# Reading the interface of a minibinder and a response regulator domain

The starting design is a 69-residue minibinder that rests two helices against its target, a response regulatory domain-containing protein from Alphaproteobacteria.

Target sequence: MDRLLSSSPPYALVVEGHVLVRMDAVAILEDAGFRVLDVVTGDEAMHLLDQHGREFALLFIAVGLSGQHDGFALARKAASEHPHIGILVASGHHTPAPGDLPDTACFIEKPFSAGVVHDHLRRILPDDRKPEALKSGSSPLRGL

Starting design: MSKERKKLLAYLKIVYKRMLKYMKKLKKDYNNAKINSSDPKVPERYLKDYEIVKKFARIVKFLIFFLEQ

Predicted complex (target, then binder):
């Protein structure tokens, strides 16, 4: 019913190995108004992008993913194959070198706050791919 | 209680609510994986994550109790 009464909220994909960091990222993005899917590994993220990439507006990636694909590699592949997706890359240990991030991606340091994440999203996403709360002129979403 | 303590208390209550919500999601994912996955590592990962969030949620609940004293 809600789909018929309003436009669907945009989808975000969170890729993070550490459950507490993943939970926090999910909460921040849900508070912004995204529908959020979350996965633990780069391989899981790639499978979802291959199957449903057209439906995602945002990809939130941790750099220190376990396995063979680091977050920079995932960001580059996503930018190449799904140029419509805004990409936000978060790291506590690695600063991107030139060429690590696609031109359309933004980097943030861990730990991150809701305000920092929301401000970056306002800059990297066009208004038609943002949830209403992030569109032009909006105040910070929560009283934090 | 100071204005700063009231803000911290309100924040911790928000964090606690988020932890409980995410624990419900992880429990649902665990139950689905038990039924639908042939790889036993998949449900085990959700269970490990659930237990981690549960531990930290107990710490946050204790801090809330402490600040309300």
């Amino acid at each position: 019913m809600d789909r018929l009464l309003s436009s669907s909220p945009p989808y975000a994909l969170v890729v993070e190995g550490h459950v507490l960091v993943r939970m926090d990222a999910v909460a921040i993005l849900e508070d912004a108004g995204f529908r959020v899917l979350d996965v633990v590994t780069g391989d899981e993220a790639m499978h979802l992008l291959d199957q449903h990439g057209r439906e995602f507006a945002l990809l939130f990636i941790a750099v220190g993913l376990s396995g063979q694909h680091d977050g920079f590699a995932l960001a580059r592949k996503a930018a190449s194959e799904h140029p419509h997706i805004g990409i936000l890359v978060a790291s506590g240990h690695h600063t991107p070198a030139p060429g690590d991030l696609p031109d359309t991606a933004c980097f943030i340091e861990k730990p991150f706050s809701a305000g920092v994440v929301h401000d970056h999203l306002r800059r990297i996403l066009p208004d038609d791919r943002k949830p209403e709360a992030l569109k032009s002129g909006s105040s910070p979403l929560r009283g934090l | 209680m100071s204005k700063e303590r009231k803000k911290l208390l309100a924040y911790l209550k928000i964090v606690y609510k988020r932890m409980l919500k995410y624990m419900k999601k992880l429990k649902k994912d665990y139950n689905n994986a038990k039924i639908n996955s042939s790889d036993p590592k998949v449900p085990e990962r959700y269970l490990k994550d659930y237990e981690i969030v549960k531990k930290f949620a107990r710490i946050v609940k204790f801090l809330i109790f402490f600040l309300e004293q």

On binder helix 1, R18, K21 and K25 form salt bridges with target D31, E30 and D38. Binder M19 and Y22 lie against target M23, and Y22 also hydrogen-bonds to target R22 and D38. On helix 2, R45 and D49 pair with target E44 and R22, while I52, V53 and F56 cover target V19 and L20.

All structures and binding effects here are computer predictions, not measurements. Each candidate mutates the best design so far and is compared with it.

## Candidate 1

Q: Is it true that I52V would leave binding to the target unaffected?

A: Yes, predicted binding is essentially unaffected. Valine is one carbon smaller but still reaches target V19 and L20 from helix 2. The starting design stays.

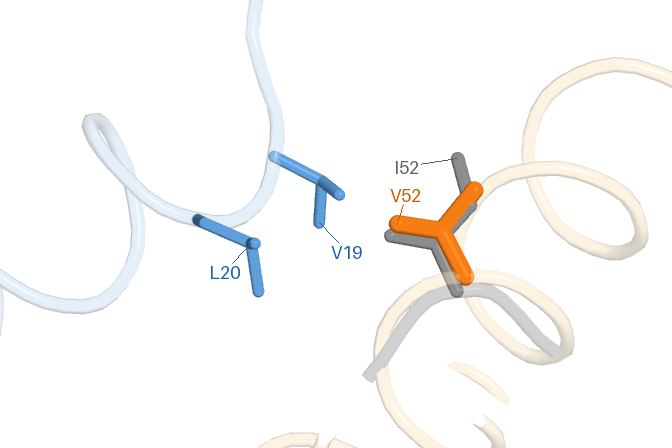
I52V beside target V19 and L20, with the old side chain gray, the new one orange and target residues blue. Only one of the repeated predictions is pictured each time, with dashes for its possible hydrogen bonds; the text counts only contacts that most of the models share.

## Candidate 2

Q: What happens to binding if we go with Y22D?

A: Predicted binding gets much weaker. Tyrosine lies against target V19 and M23 and hydrogen-bonds to target R22 and D38. Aspartate holds no lasting contact, and the binder sits differently, suggesting that the ring helps anchor helix 1. Tyrosine stays.

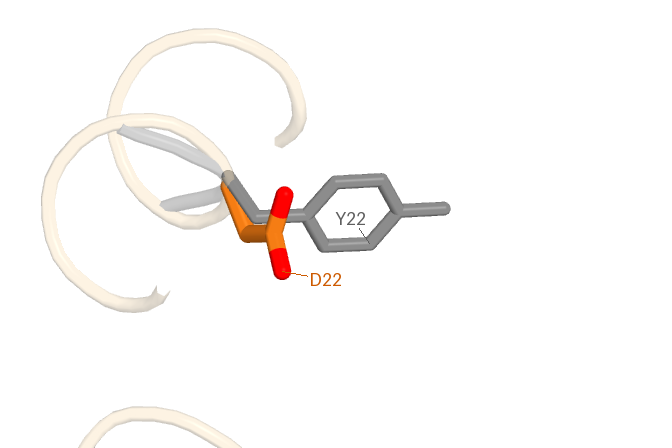
Y22D, with the old binder overlaid on the new pose and no target residue near enough to draw.

## Candidate 3

Q: What happens to binding in the R45F variant?

A: It is predicted to go down. Phenylalanine keeps the contact with target V40 and adds T41, but cannot form arginine's salt bridge with target E44. Binder K21 also loses target E30. New contacts from binder Y22 and Y46 apparently do not compensate, so arginine stays.

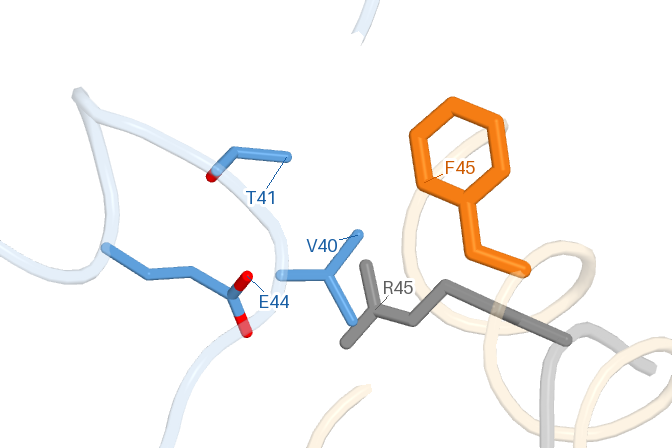
R45F with target V40, T41 and E44.

## Candidate 4

Q: Say what R18Y does to the interaction with the target.

A: It loosens the modelled interaction. Both side chains rest on target A27, but only arginine forms a salt bridge with target D31. The charge probably matters on this acidic helix, and R18 is kept.

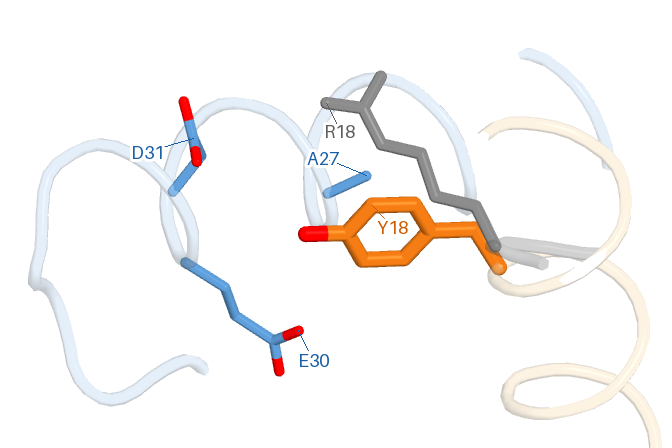
R18Y with target A27, E30 and D31.

## Candidate 5

Q: Is it true that D49A would leave binding unaffected?

A: No, predicted binding drops sharply. Aspartate pairs with target R22 and lies against target V19, while alanine only grazes them. Binder Y22 and I52 each lose a hydrophobic contact too, so the salt bridge may steady the surrounding interface. Aspartate stays.

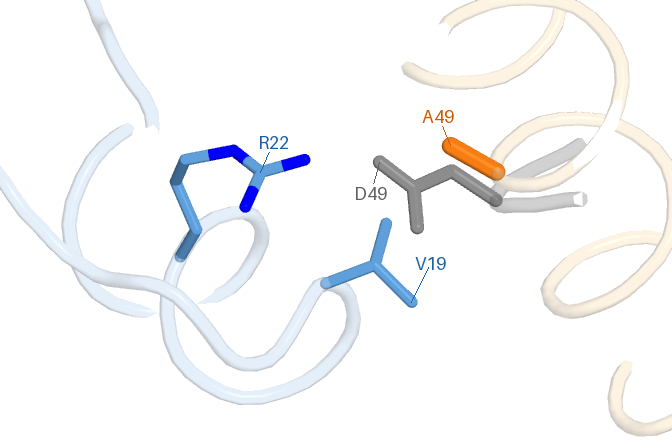
D49A with target V19 and R22.

## Candidate 6

Q: What happens to binding if we go with K21R?

A: Predicted binding improves. Lysine pairs only with target E30. Arginine's broad guanidinium group bridges E30 and D31, and the residue also rests on target A27 and hydrogen-bonds to its backbone. Binder R18 gains a salt bridge with target D24. These gains seem to outweigh some lost packing at target V19 and L20, and K21R is carried forward.

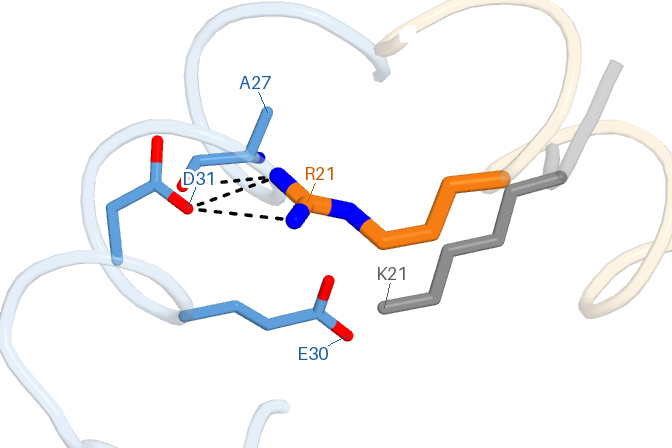
K21R with target A27, E30 and D31.

## Candidate 7

Q: What happens to binding in the R21D variant?

A: It is expected to go down. Arginine's links to target A27, E30 and D31 disappear, and aspartate finds no stable partner, plausibly because the two target acids repel it. Arginine stays.

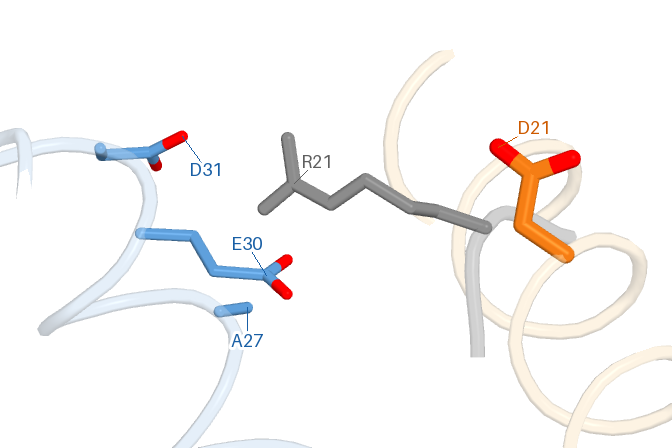
R21D with target A27, E30 and D31.

## Candidate 8

Q: Say what M19A does to the interaction with the target.

A: It tightens the predicted interaction. Binder M19 presses against target M23, whereas alanine scarcely reaches it. The contacts do not explain the gain, though a smaller side chain may let helix 1 sit more comfortably. M19A joins K21R in the best design so far.

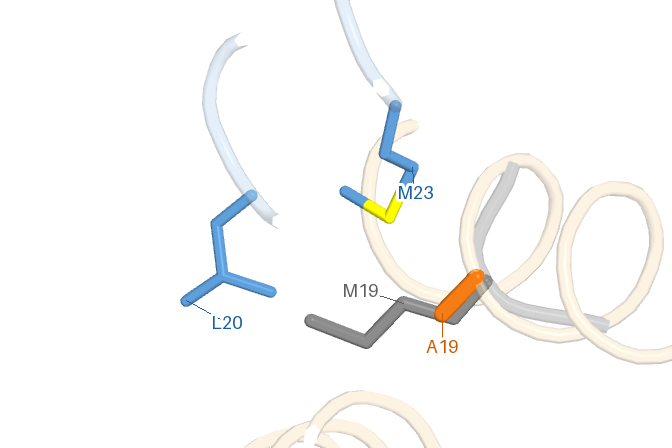
M19A with target L20 and M23.

## Candidate 9

Q: Is it true that Y11W would leave binding unaffected?

A: Yes, the computed binding is about the same. Either ring on helix 1 meets L144, the target's last residue, and the larger one finds no additional partner. Tyrosine stays.

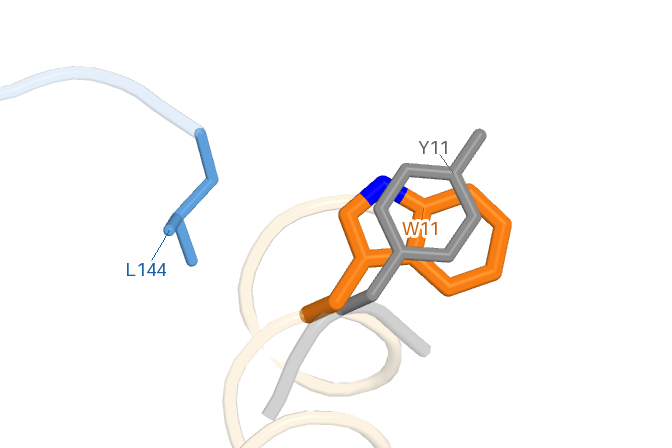
Y11W with target L144.

## Candidate 10

Q: What happens to binding if we go with D29H?

A: Very little, according to the prediction. Binder D29 sits near the like-charged target D38, and histidine replaces that pairing with packing and a hydrogen bond. Binder R18 and K25 gain polar contacts, but R21 loses its hold on target A27, so the changes may cancel. D29H is not adopted.

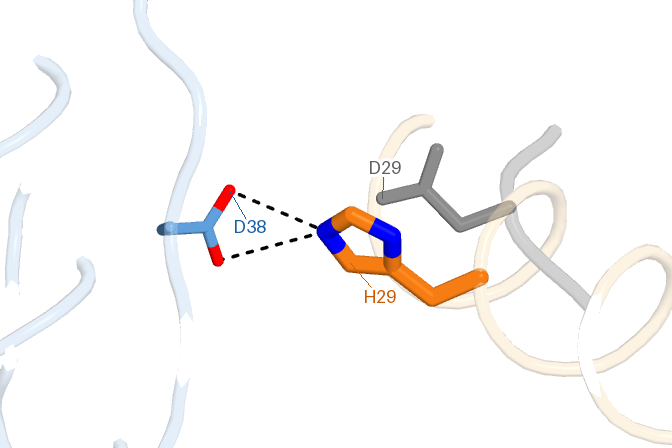
D29H with target D38.

## Candidate 11

Q: What happens to binding in the R21E variant?

A: It is predicted to go down. Glutamate reaches farther than aspartate but likewise keeps none of arginine's contacts with target A27, E30 and D31. Negative charge appears to be the problem at either length, and arginine stays.

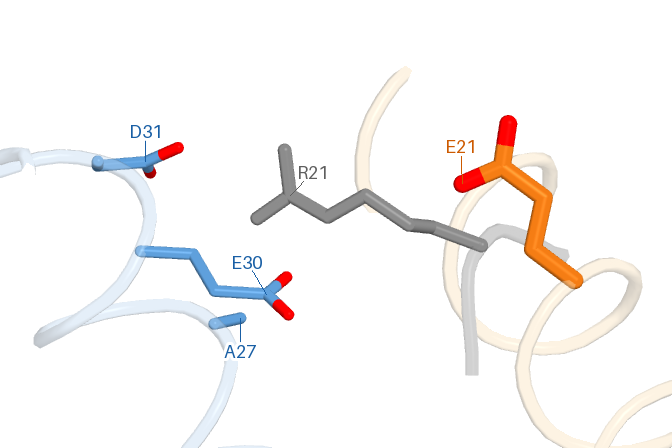
R21E with target A27, E30 and D31.

## Candidate 12

Q: Say what V15K does to the interaction with the target.

A: It tightens the modelled interaction. Valine on helix 1 only brushes target M23. The longer lysine forms a salt bridge with target D24 and lies against target L144, while binder R18 gains contact with target M23. Reach and positive charge probably both help. V15K is carried forward with K21R and M19A.

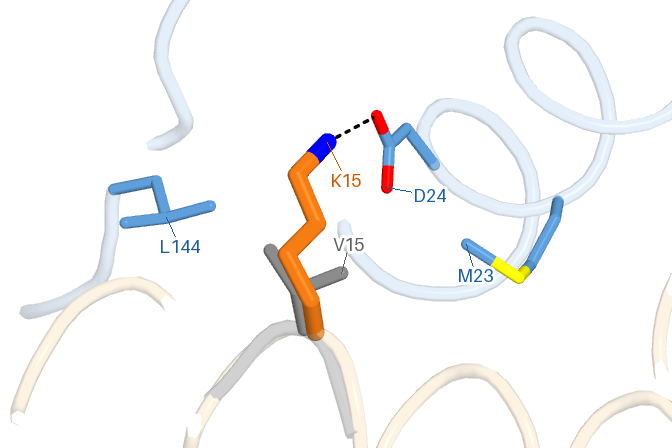
V15K with target M23, D24 and L144.

## Candidate 13

Q: Is it true that D49E would leave binding unaffected?

A: Yes, predicted binding barely moves. Glutamate preserves both the salt bridge with target R22 and the contact with target V19. Set beside D49A, this suggests that charge matters more than exact length. Aspartate stays.

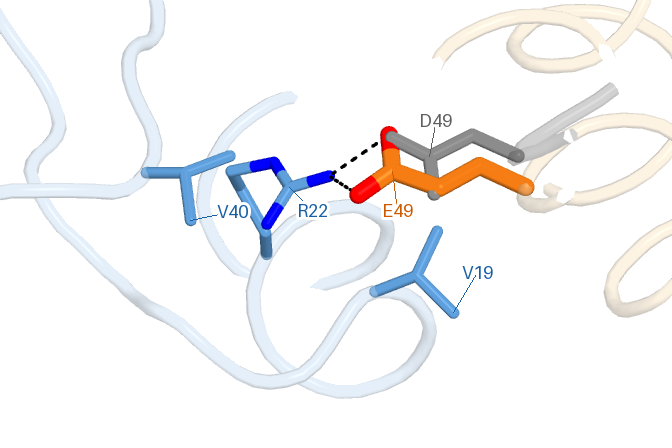
D49E with target V19, R22 and V40.

## Candidate 14

Q: What happens to binding if we go with Y22F?

A: It is predicted to stay roughly unchanged. Without the hydroxyl, the hydrogen bonds to target R22 and D38 vanish, but the ring nestles among target V19, R22, M23, V26 and D38. Ring packing seems sufficient here. Tyrosine is retained.

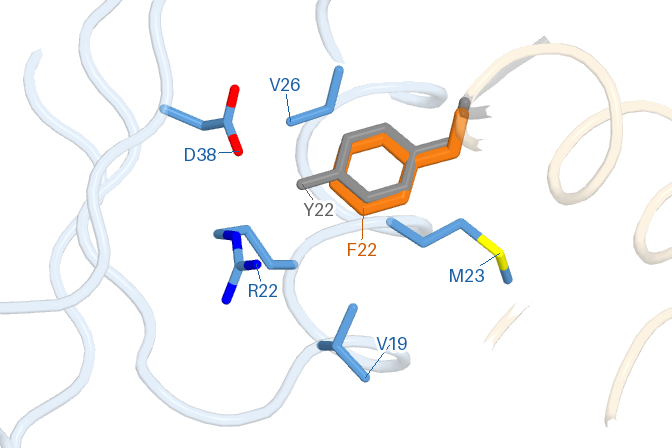
Y22F with target V19, R22, M23, V26 and D38.

## Candidate 15

Q: What happens to binding in the Y22I variant?

A: It is expected to fall steeply. Of tyrosine's partners, target R22, M23, V26 and D38, isoleucine keeps only M23. The binder shifts, and its R18 and R21 lose contacts. Since phenylalanine is tolerated, the site seems to need a broad, flat ring, beyond simple hydrophobicity. Tyrosine stays.

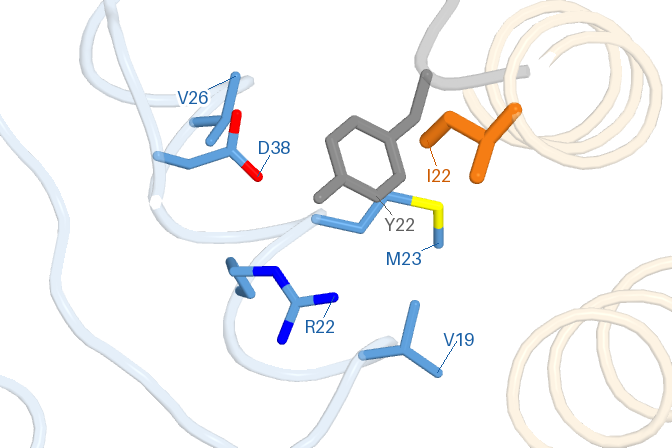
Y22I with target V19, R22, M23, V26 and D38.

## Candidate 16

Q: Say what I52V does to the interaction, now that the binder carries V15K, M19A and K21R.

A: Nothing notable; the modelled interaction holds. Isoleucine now touches only target V19, and valine does the same, so the extra carbon again seems dispensable. Isoleucine stays.

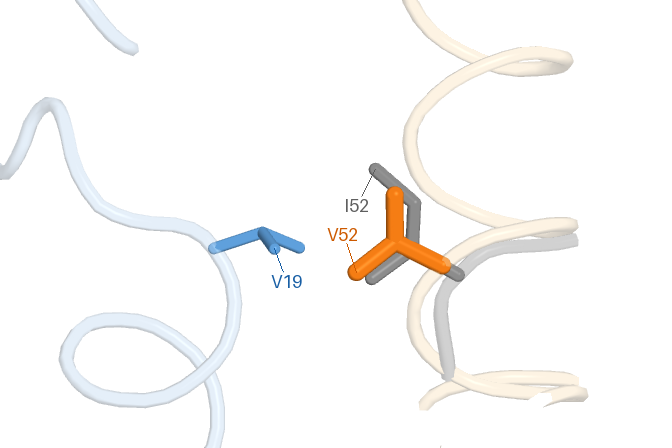
I52V with target V19.

## Candidate 17

Q: Is it true that A19D would leave binding unaffected?

A: No, predicted binding drops a great deal. Like alanine, aspartate hardly contacts target M23, but the binder shifts and its K15 and R18 both lose their salt bridges with target D24. A negative charge may be costly beside this nonpolar patch and the nearby acid. Alanine stays.

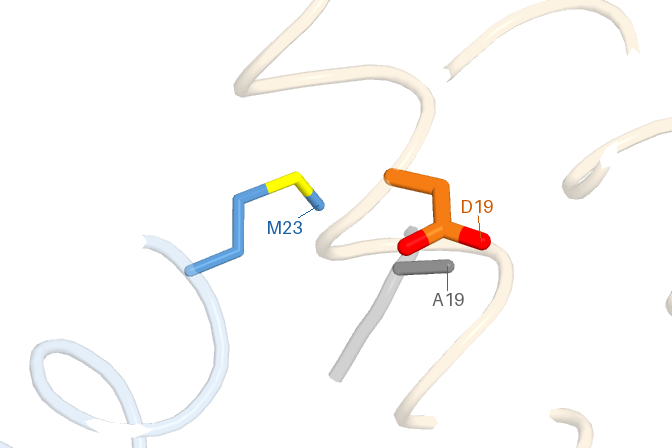
A19D with target M23.

## Candidate 18

Q: What happens to binding if we go with K15D?

A: Predicted binding gets weaker. Lysine's salt bridge with target D24 and its contact with target L144 are gone, and aspartate places a like charge near D24. Repulsion probably adds to the loss, and lysine stays.

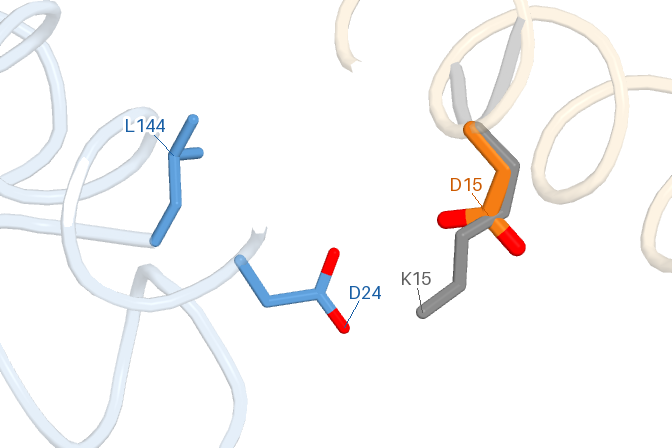
K15D with target D24 and L144.

## The final design

The best design overall comes from candidate 12 and carries V15K, M19A and K21R. It is predicted to bind far better than the starting design, with a confidently modelled interface.

Final design: MSKERKKLLAYLKIKYKRALRYMKKLKKDYNNAKINSSDPKVPERYLKDYEIVKKFARIVKFLIFFLEQ

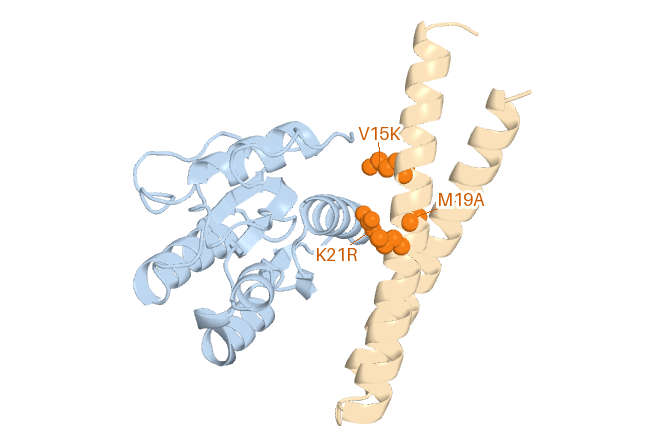
The whole final complex, with the target pale blue, the binder pale orange and side chains that differ from the start as orange spheres.

## What this target wants from a binder

The predictions favor positive side chains on binder helix 1, facing the target's acidic D24, E30 and D31: lysine at 15 and arginine at 18 and 21. They also favor an aromatic ring, tyrosine or phenylalanine, at binder position 22, over target M23 and V26. At binder position 19, small, neutral alanine does best of the residues tried.

On helix 2, they favor an acid at 49 to meet target R22 and arginine at 45 to meet target E44. There is some freedom elsewhere: isoleucine or valine at 52, tyrosine or tryptophan at 11, and aspartate or histidine at 29.

The predictions weigh against acids at binder positions 15, 19, 21 and 22, and against trading the arginine at 18 or 45 for an aromatic ring. The largest computed losses come from removing the ring at 22, removing the acid at 49 or placing aspartate at 19.